The nanobody covered a patch of strands and adjoining loops on large ribosomal subunit protein uL18, a surface where exposed tyrosines sat among small polar side chains. All structures and effects on binding described here came from computation, and none was measured at the bench.

Target sequence: MAAKRLTGRLRRKRRVRQKVQGTEGRPRLTVYRSLNHIYAQVINDRTGQTLAAASTLSKELQGKLKATGNSGAAQAVGELVAQKALERGIKKVVFDRNGFLYHGRIKKLAEAARQKGLEF

Starting nanobody: QVQLVESGGGMVQPGGSLRLSCAASGFTFSALDMSWVRRAPGKGPEWVSVIAKDGWFKSYADSVEGRFTISRDNAKNTLYLQMNSLKPEDTALYYCARDEQSDKKLELQYWGQGTQVTVSS

In silico complex, binder last:
């Protein structure tokens, strides 16, 4: 009678964390962190259109950052992406940390975007 | 030895299209984010686009958003840039680069020789 299942863990569905979806009225603010840089985008997921983008490589930040891999750079990117979004009339977003933990540079970027006026 | 070899540049009229390629060797291409950078005559380098190592995340400079598409084929160790609706201000020498954090990220072997794109009437 012993119904030996190969450890129940092996059949365990990898539960994908709830995927954040933006809408036309509340687009998705997503982030990506490479080794050297941090990127932020506001995307209309219905159309695939990027509505605002900023990164440590943005022309607007050229010459203004002492380093690209620290919290100060992340703050600057958060401020810039928020500024660009607000200029296009985008105030409310859904934040997507894109699988990164909410701390360090990711947290600093998000806090800066909120302080600049984005709601999420 | 790390090598990045760009190709596919040329002369085109405004509104035209080109597809750039970057052949990579000497490192594990699939482990690194990759970028396109351009240098217009008399100007410093301008970042154009990045693609994450797995191909999911892509980002573009505002000046090329909607006109350029970055892609990669990790099986062929090749990075691409599809450039549509080209403008005279896109005239530049285009380089591919490895996007990694290091004091050595700007060493010459991380940048190829470049491929010239000239957009003029």

Numbering ran sequentially along each chain, not by an antibody scheme. Each mutant was compared with the parent sequence, meaning the best design up to that point.

## Mutant 1: p.Phe57Asn

Phe57, in the binder's CDR2, lay against target Tyr32, Tyr39 and Gln41. Swapping it for asparagine greatly reduced predicted binding. The mutant could not be placed reliably on the target, probably because a small polar amide could not replace a ring covering two tyrosines.

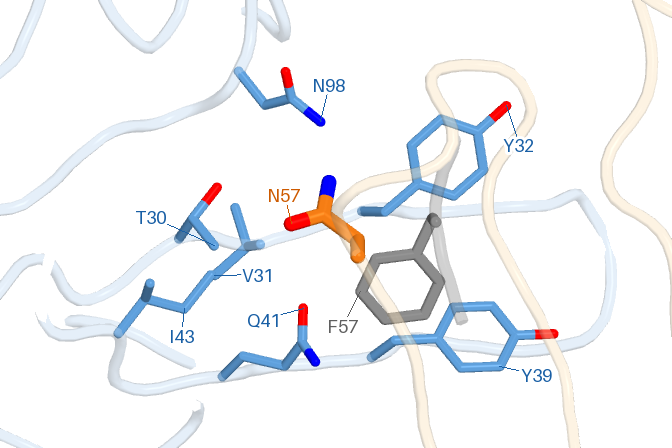
The p.Phe57Asn swap, with the old side chain gray, the new one orange and target residues, including Tyr32, Tyr39 and Gln41, blue. Throughout, dashed lines are the polar contacts of just the one model drawn; the text goes by what most predictions agree on, which may be fewer bonds.

## Mutant 2: p.Ala52Ile

Ala52 in CDR2 rested on target Tyr32. With isoleucine there, predicted binding was essentially unchanged, and the swap was not kept. Ile52 still met Tyr32, but the binder shifted and its Asp33 stopped packing against that ring, so any benefit of the added bulk may have been cancelled.

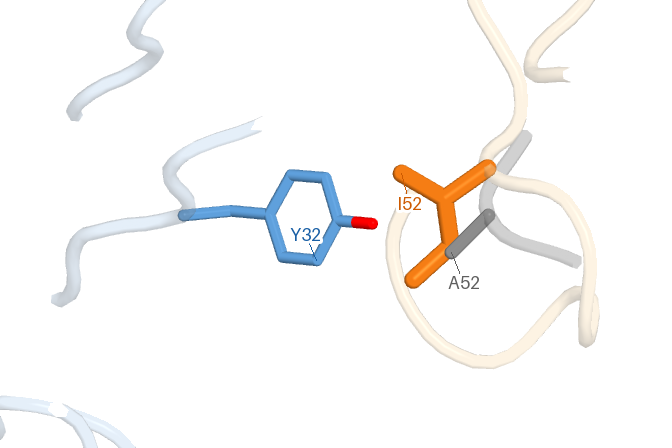
The p.Ala52Ile swap beside target Tyr32.

## Mutant 3: p.Ala52Tyr and p.Phe57Ile

These CDR2 swaps replaced Ala52, which touched target Tyr32, and Phe57, which touched Tyr32, Tyr39 and Gln41. Predicted binding was sharply reduced, and no dependable complex emerged. Crowding at position 52 and loss of the flat ring at 57 were both plausible causes, but neither swap was tested alone.

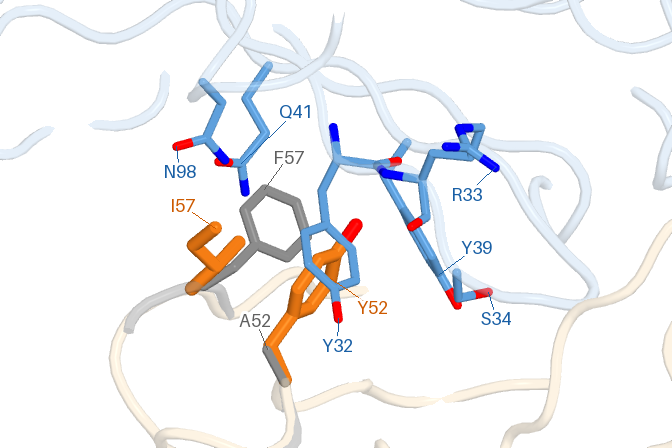
The p.Ala52Tyr and p.Phe57Ile swaps laid onto the parent's pose, near target Tyr32, Tyr39 and Gln41.

## Mutant 4: p.Val50Glu

Val50 in CDR2 made a nonpolar contact with target Tyr39. Glutamate reduced predicted binding severely, leaving the binder's placement uncertain. A carboxylate is costly to strip of water, and this spot likely offered too little in return.

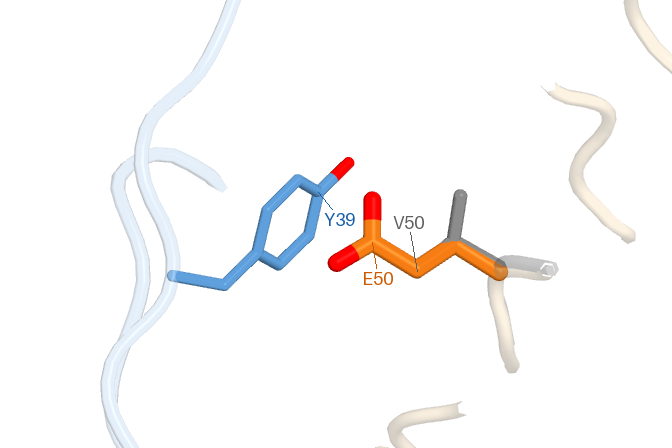
The p.Val50Glu swap overlaid on the parent's pose, next to target Tyr39.

## Mutant 5: p.Phe57Trp

Tryptophan replaced the binder's Phe57 over target Tyr32, Tyr39 and Gln41. Predicted binding was greatly improved, and this mutant became the parent sequence. Trp57 kept those partners and also reached target Thr30 and Val31, while a shift in the pose brought binder Trp56 against Tyr32. The broader indole ring seemed to cover the strand surface more completely than a phenyl ring had.

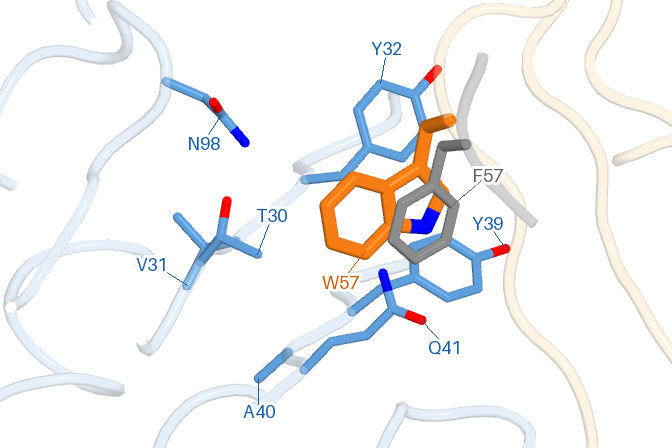
The p.Phe57Trp swap among target Thr30, Val31, Tyr32, Tyr39 and Gln41.

## Mutant 6: p.Asp99Glu

In the new parent, Asp99 of CDR3 hydrogen-bonded to target Ser34 and Asn36 and leaned on the latter. Lengthening it to glutamate improved predicted binding, and the swap was carried forward. Glu99 kept the bond to Ser34, bonded to the backbone of target Leu35 and Asn36, and packed against Asn36 and His37. Since the charge was the same, reach was the likely reason: an extra methylene could bring the carboxylate up to the loop's backbone NH groups.

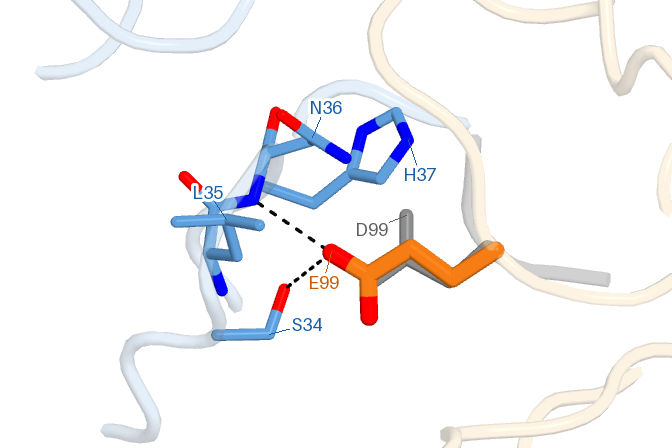
The p.Asp99Glu swap with target Ser34, Leu35, Asn36 and His37.

## Mutant 7: p.Val50Phe

Binder Val50, still against target Tyr39, was exchanged for phenylalanine. The result was reduced predicted binding, so valine stayed. Phe50 touched both Tyr32 and Tyr39, and the contacts alone did not explain the loss. The ring may have been too bulky to sit comfortably there.

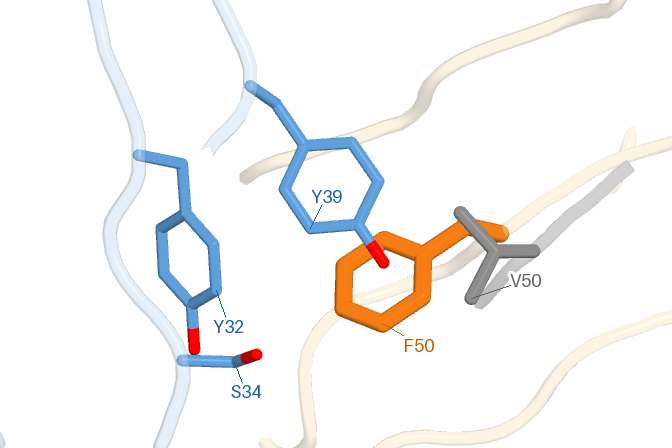
The p.Val50Phe swap near target Tyr32, Ser34 and Tyr39.

## Mutant 8: p.Trp57Tyr

Binder Trp57 spanned target Thr30, Val31, Tyr32, Tyr39 and Gln41. With tyrosine in its place, predicted binding was strongly reduced and no convincing arrangement was found. Being aromatic was apparently not enough, perhaps because tyrosine offered less ring surface and brought a hydroxyl that needed a partner.

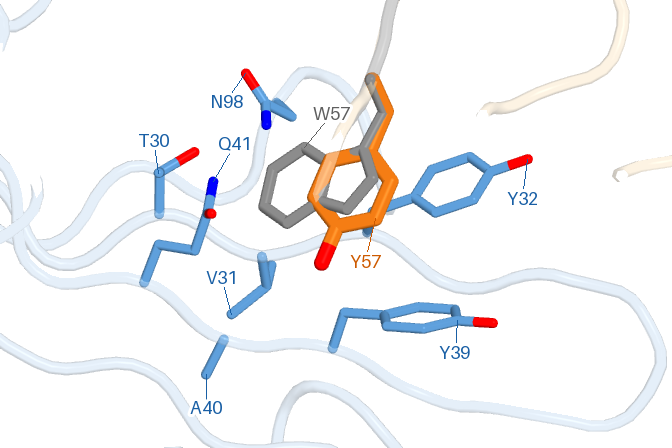
The p.Trp57Tyr swap laid onto the parent's pose, with target Thr30, Val31, Tyr32, Tyr39 and Gln41.

## Mutant 9: p.Ser59Gln and p.Glu99Arg

Ser59 in CDR2 only grazed target Tyr39 and Gln41, whereas Glu99 in CDR3 engaged the target from Ser34 to His37. Together the swaps greatly reduced predicted binding and gave no trustworthy pose. Arginine could not accept hydrogen bonds as glutamate had, which made it a reasonable suspect, although the larger residue at 59 could also have contributed.

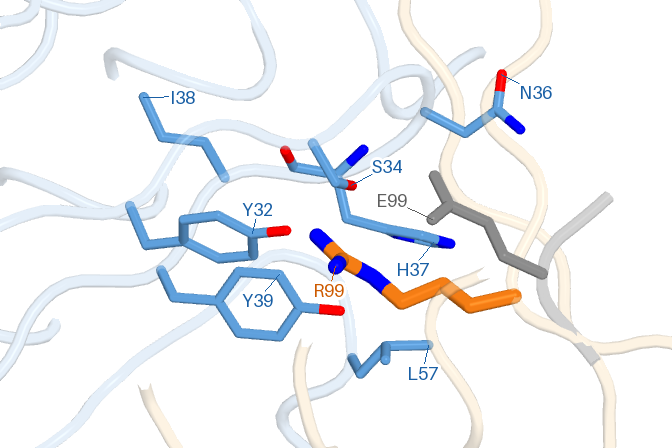
The p.Glu99Arg swap overlaid on the parent's pose, near target Ser34, Asn36 and His37.

## Mutant 10: p.Gln101Asn

Gln101 in CDR3 made only glancing contact with target Asn36. Shortening it to asparagine left predicted binding about the same, and the parent sequence was retained. Asn101 brushed Asn36 just as lightly, suggesting that neither amide contributed much.

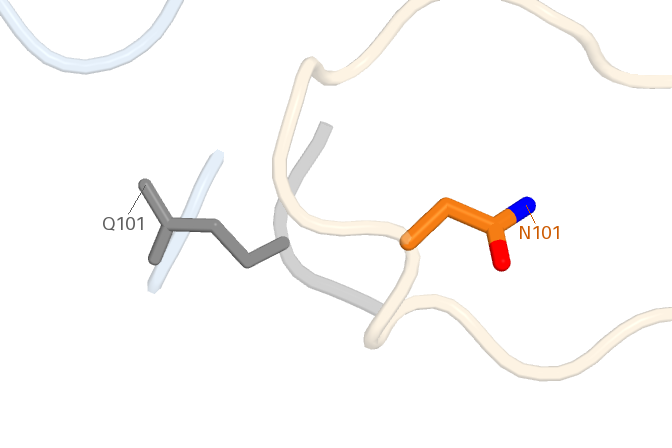
The p.Gln101Asn swap, with the old binder laid onto the new pose and no target residue close enough to draw.

## Mutant 11: p.Glu100Ser and p.Glu107Gly

In CDR3, Glu100 bonded through its backbone to target Asn36, and Glu107 had no consistent partner on the target. Predicted binding was improved, and both swaps entered the parent sequence. Ser100 kept the backbone bond, while Gly107 skimmed target Asn36 and His37.

The clearer gains lay next door: binder Leu106 formed a backbone hydrogen bond to target His37, and binder Leu108 settled against target Leu57. Glycine's flexibility or the removal of two negative charges may have let the loop lie closer, but the credit could not be assigned to either swap.

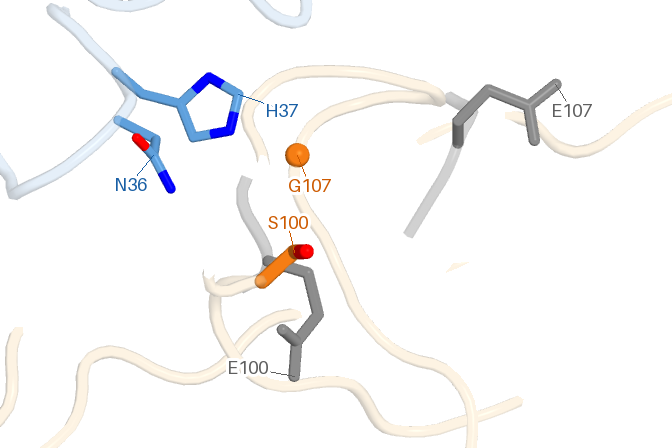
The p.Glu100Ser and p.Glu107Gly swaps with target Asn36 and His37.

## Mutant 12: p.Ser59Asn and p.Leu106Phe

By this stage binder Ser59 hydrogen-bonded to target Gln41, and the backbone of binder Leu106 bonded to target His37. Changing both reduced predicted binding by a wide margin. Asn59 lost the Gln41 bond and lay against target Tyr39, while Phe106 kept its backbone bond and added contact with target Leu57. Elsewhere, binder Trp56 came away from target Arg9 and Lys13. Those losses probably outweighed the new packing, whichever swap was chiefly responsible.

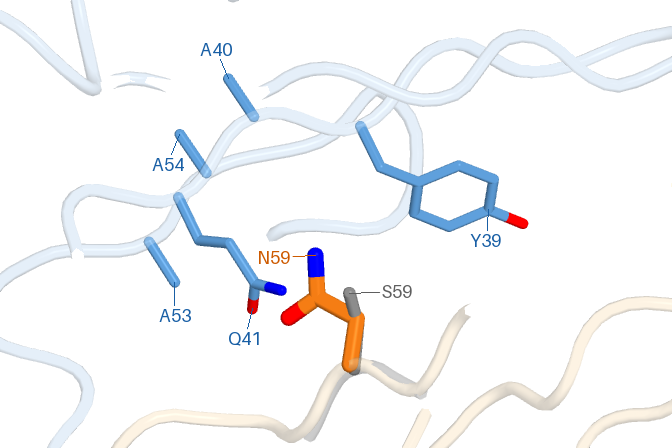
The p.Ser59Asn swap near target Tyr39, Ala40 and Gln41.

## Mutant 13: p.Trp57Tyr

This swap recurred in the parent with the revised CDR3, where Trp57 still covered target Thr30 to Tyr32, Tyr39 and Gln41. Predicted binding was again greatly reduced, with no reliable binding mode. The added CDR3 contacts evidently could not compensate for losing the indole.

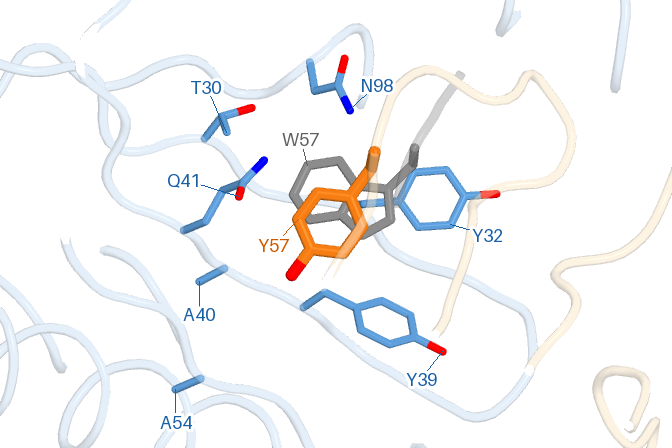
The p.Trp57Tyr swap among target Thr30, Tyr32, Tyr39 and Gln41.

## Mutant 14: p.Trp57Arg and p.Leu108Ile

Binder Trp57 sat on the strands around target Tyr32 and Tyr39, and Leu108 in CDR3 touched target Leu57. A large reduction in predicted binding followed, and the complex could not be modelled with confidence. Given the other results at position 57, replacing its ring with a flexible, charged chain was the likelier cause, though the effect of Ile108 was not isolated.

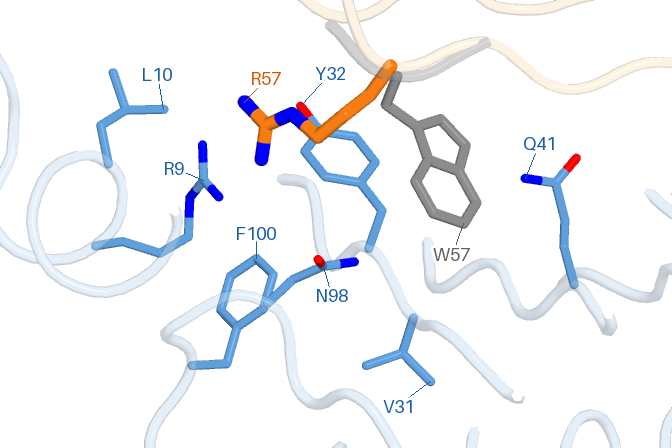
The p.Trp57Arg swap laid onto the parent's pose, near target Arg9, Leu10, Tyr32 and Gln41.

## Mutant 15: p.Trp56Arg

Trp56 in CDR2 nestled against Arg9, Leu10 and Lys13 of a target helix, as well as target Tyr32 and Asn98. Arginine reduced predicted binding drastically, and no credible pose remained. The swap probably both removed a broad packing surface and put a positive charge beside two basic target residues.

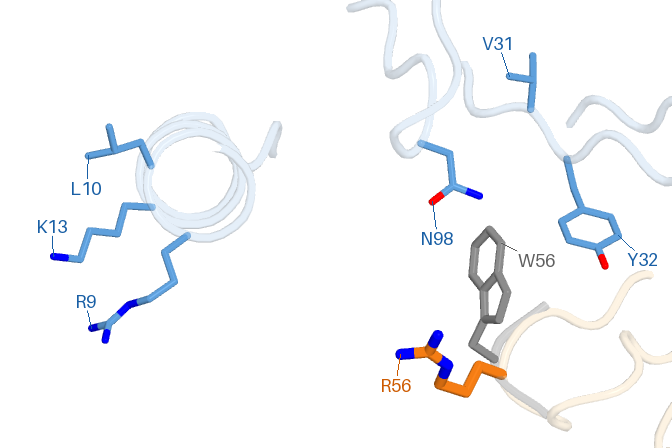
The p.Trp56Arg swap with target Arg9, Leu10, Lys13, Tyr32 and Asn98.

## What the target wanted from a binder

The best design was mutant 11, which carried p.Phe57Trp, p.Asp99Glu, p.Glu100Ser and p.Glu107Gly. Its predicted binding was greatly improved over the start, and its interface was modelled with confidence.

Final nanobody: QVQLVESGGGMVQPGGSLRLSCAASGFTFSALDMSWVRRAPGKGPEWVSVIAKDGWWKSYADSVEGRFTISRDNAKNTLYLQMNSLKPEDTALYYCARESQSDKKLGLQYWGQGTQVTVSS

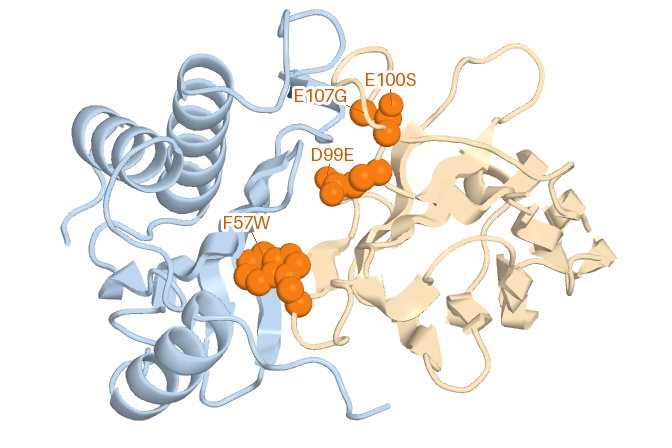
The whole final complex, with the target pale blue, the binder pale orange and side chains that differ from the start as orange spheres.

The predictions favored two adjacent tryptophans in CDR2, with Trp57 on the strands around target Tyr32 and Tyr39 and Trp56 against the basic helix. Nearby, binder position 50 did best with compact, nonpolar valine, while position 52 tolerated alanine or isoleucine.

In CDR3, they favored glutamate at 99, long enough to reach the backbone of target Leu35 and Asn36, and the small Ser100 and Gly107 as a pair, which came with new contacts from Leu106 and Leu108. Position 101 accepted either amide. Framework contacts, such as binder Trp47 on target Leu57 and the salt bridge from binder Asp62 to target Lys84, were present but never tested.

The predictions argued against asparagine or tyrosine at 57, arginine at 56, and glutamate or phenylalanine at 50. Arginine at 57 or 99 and larger residues at 59 also looked unfavorable, although that evidence came only from double swaps.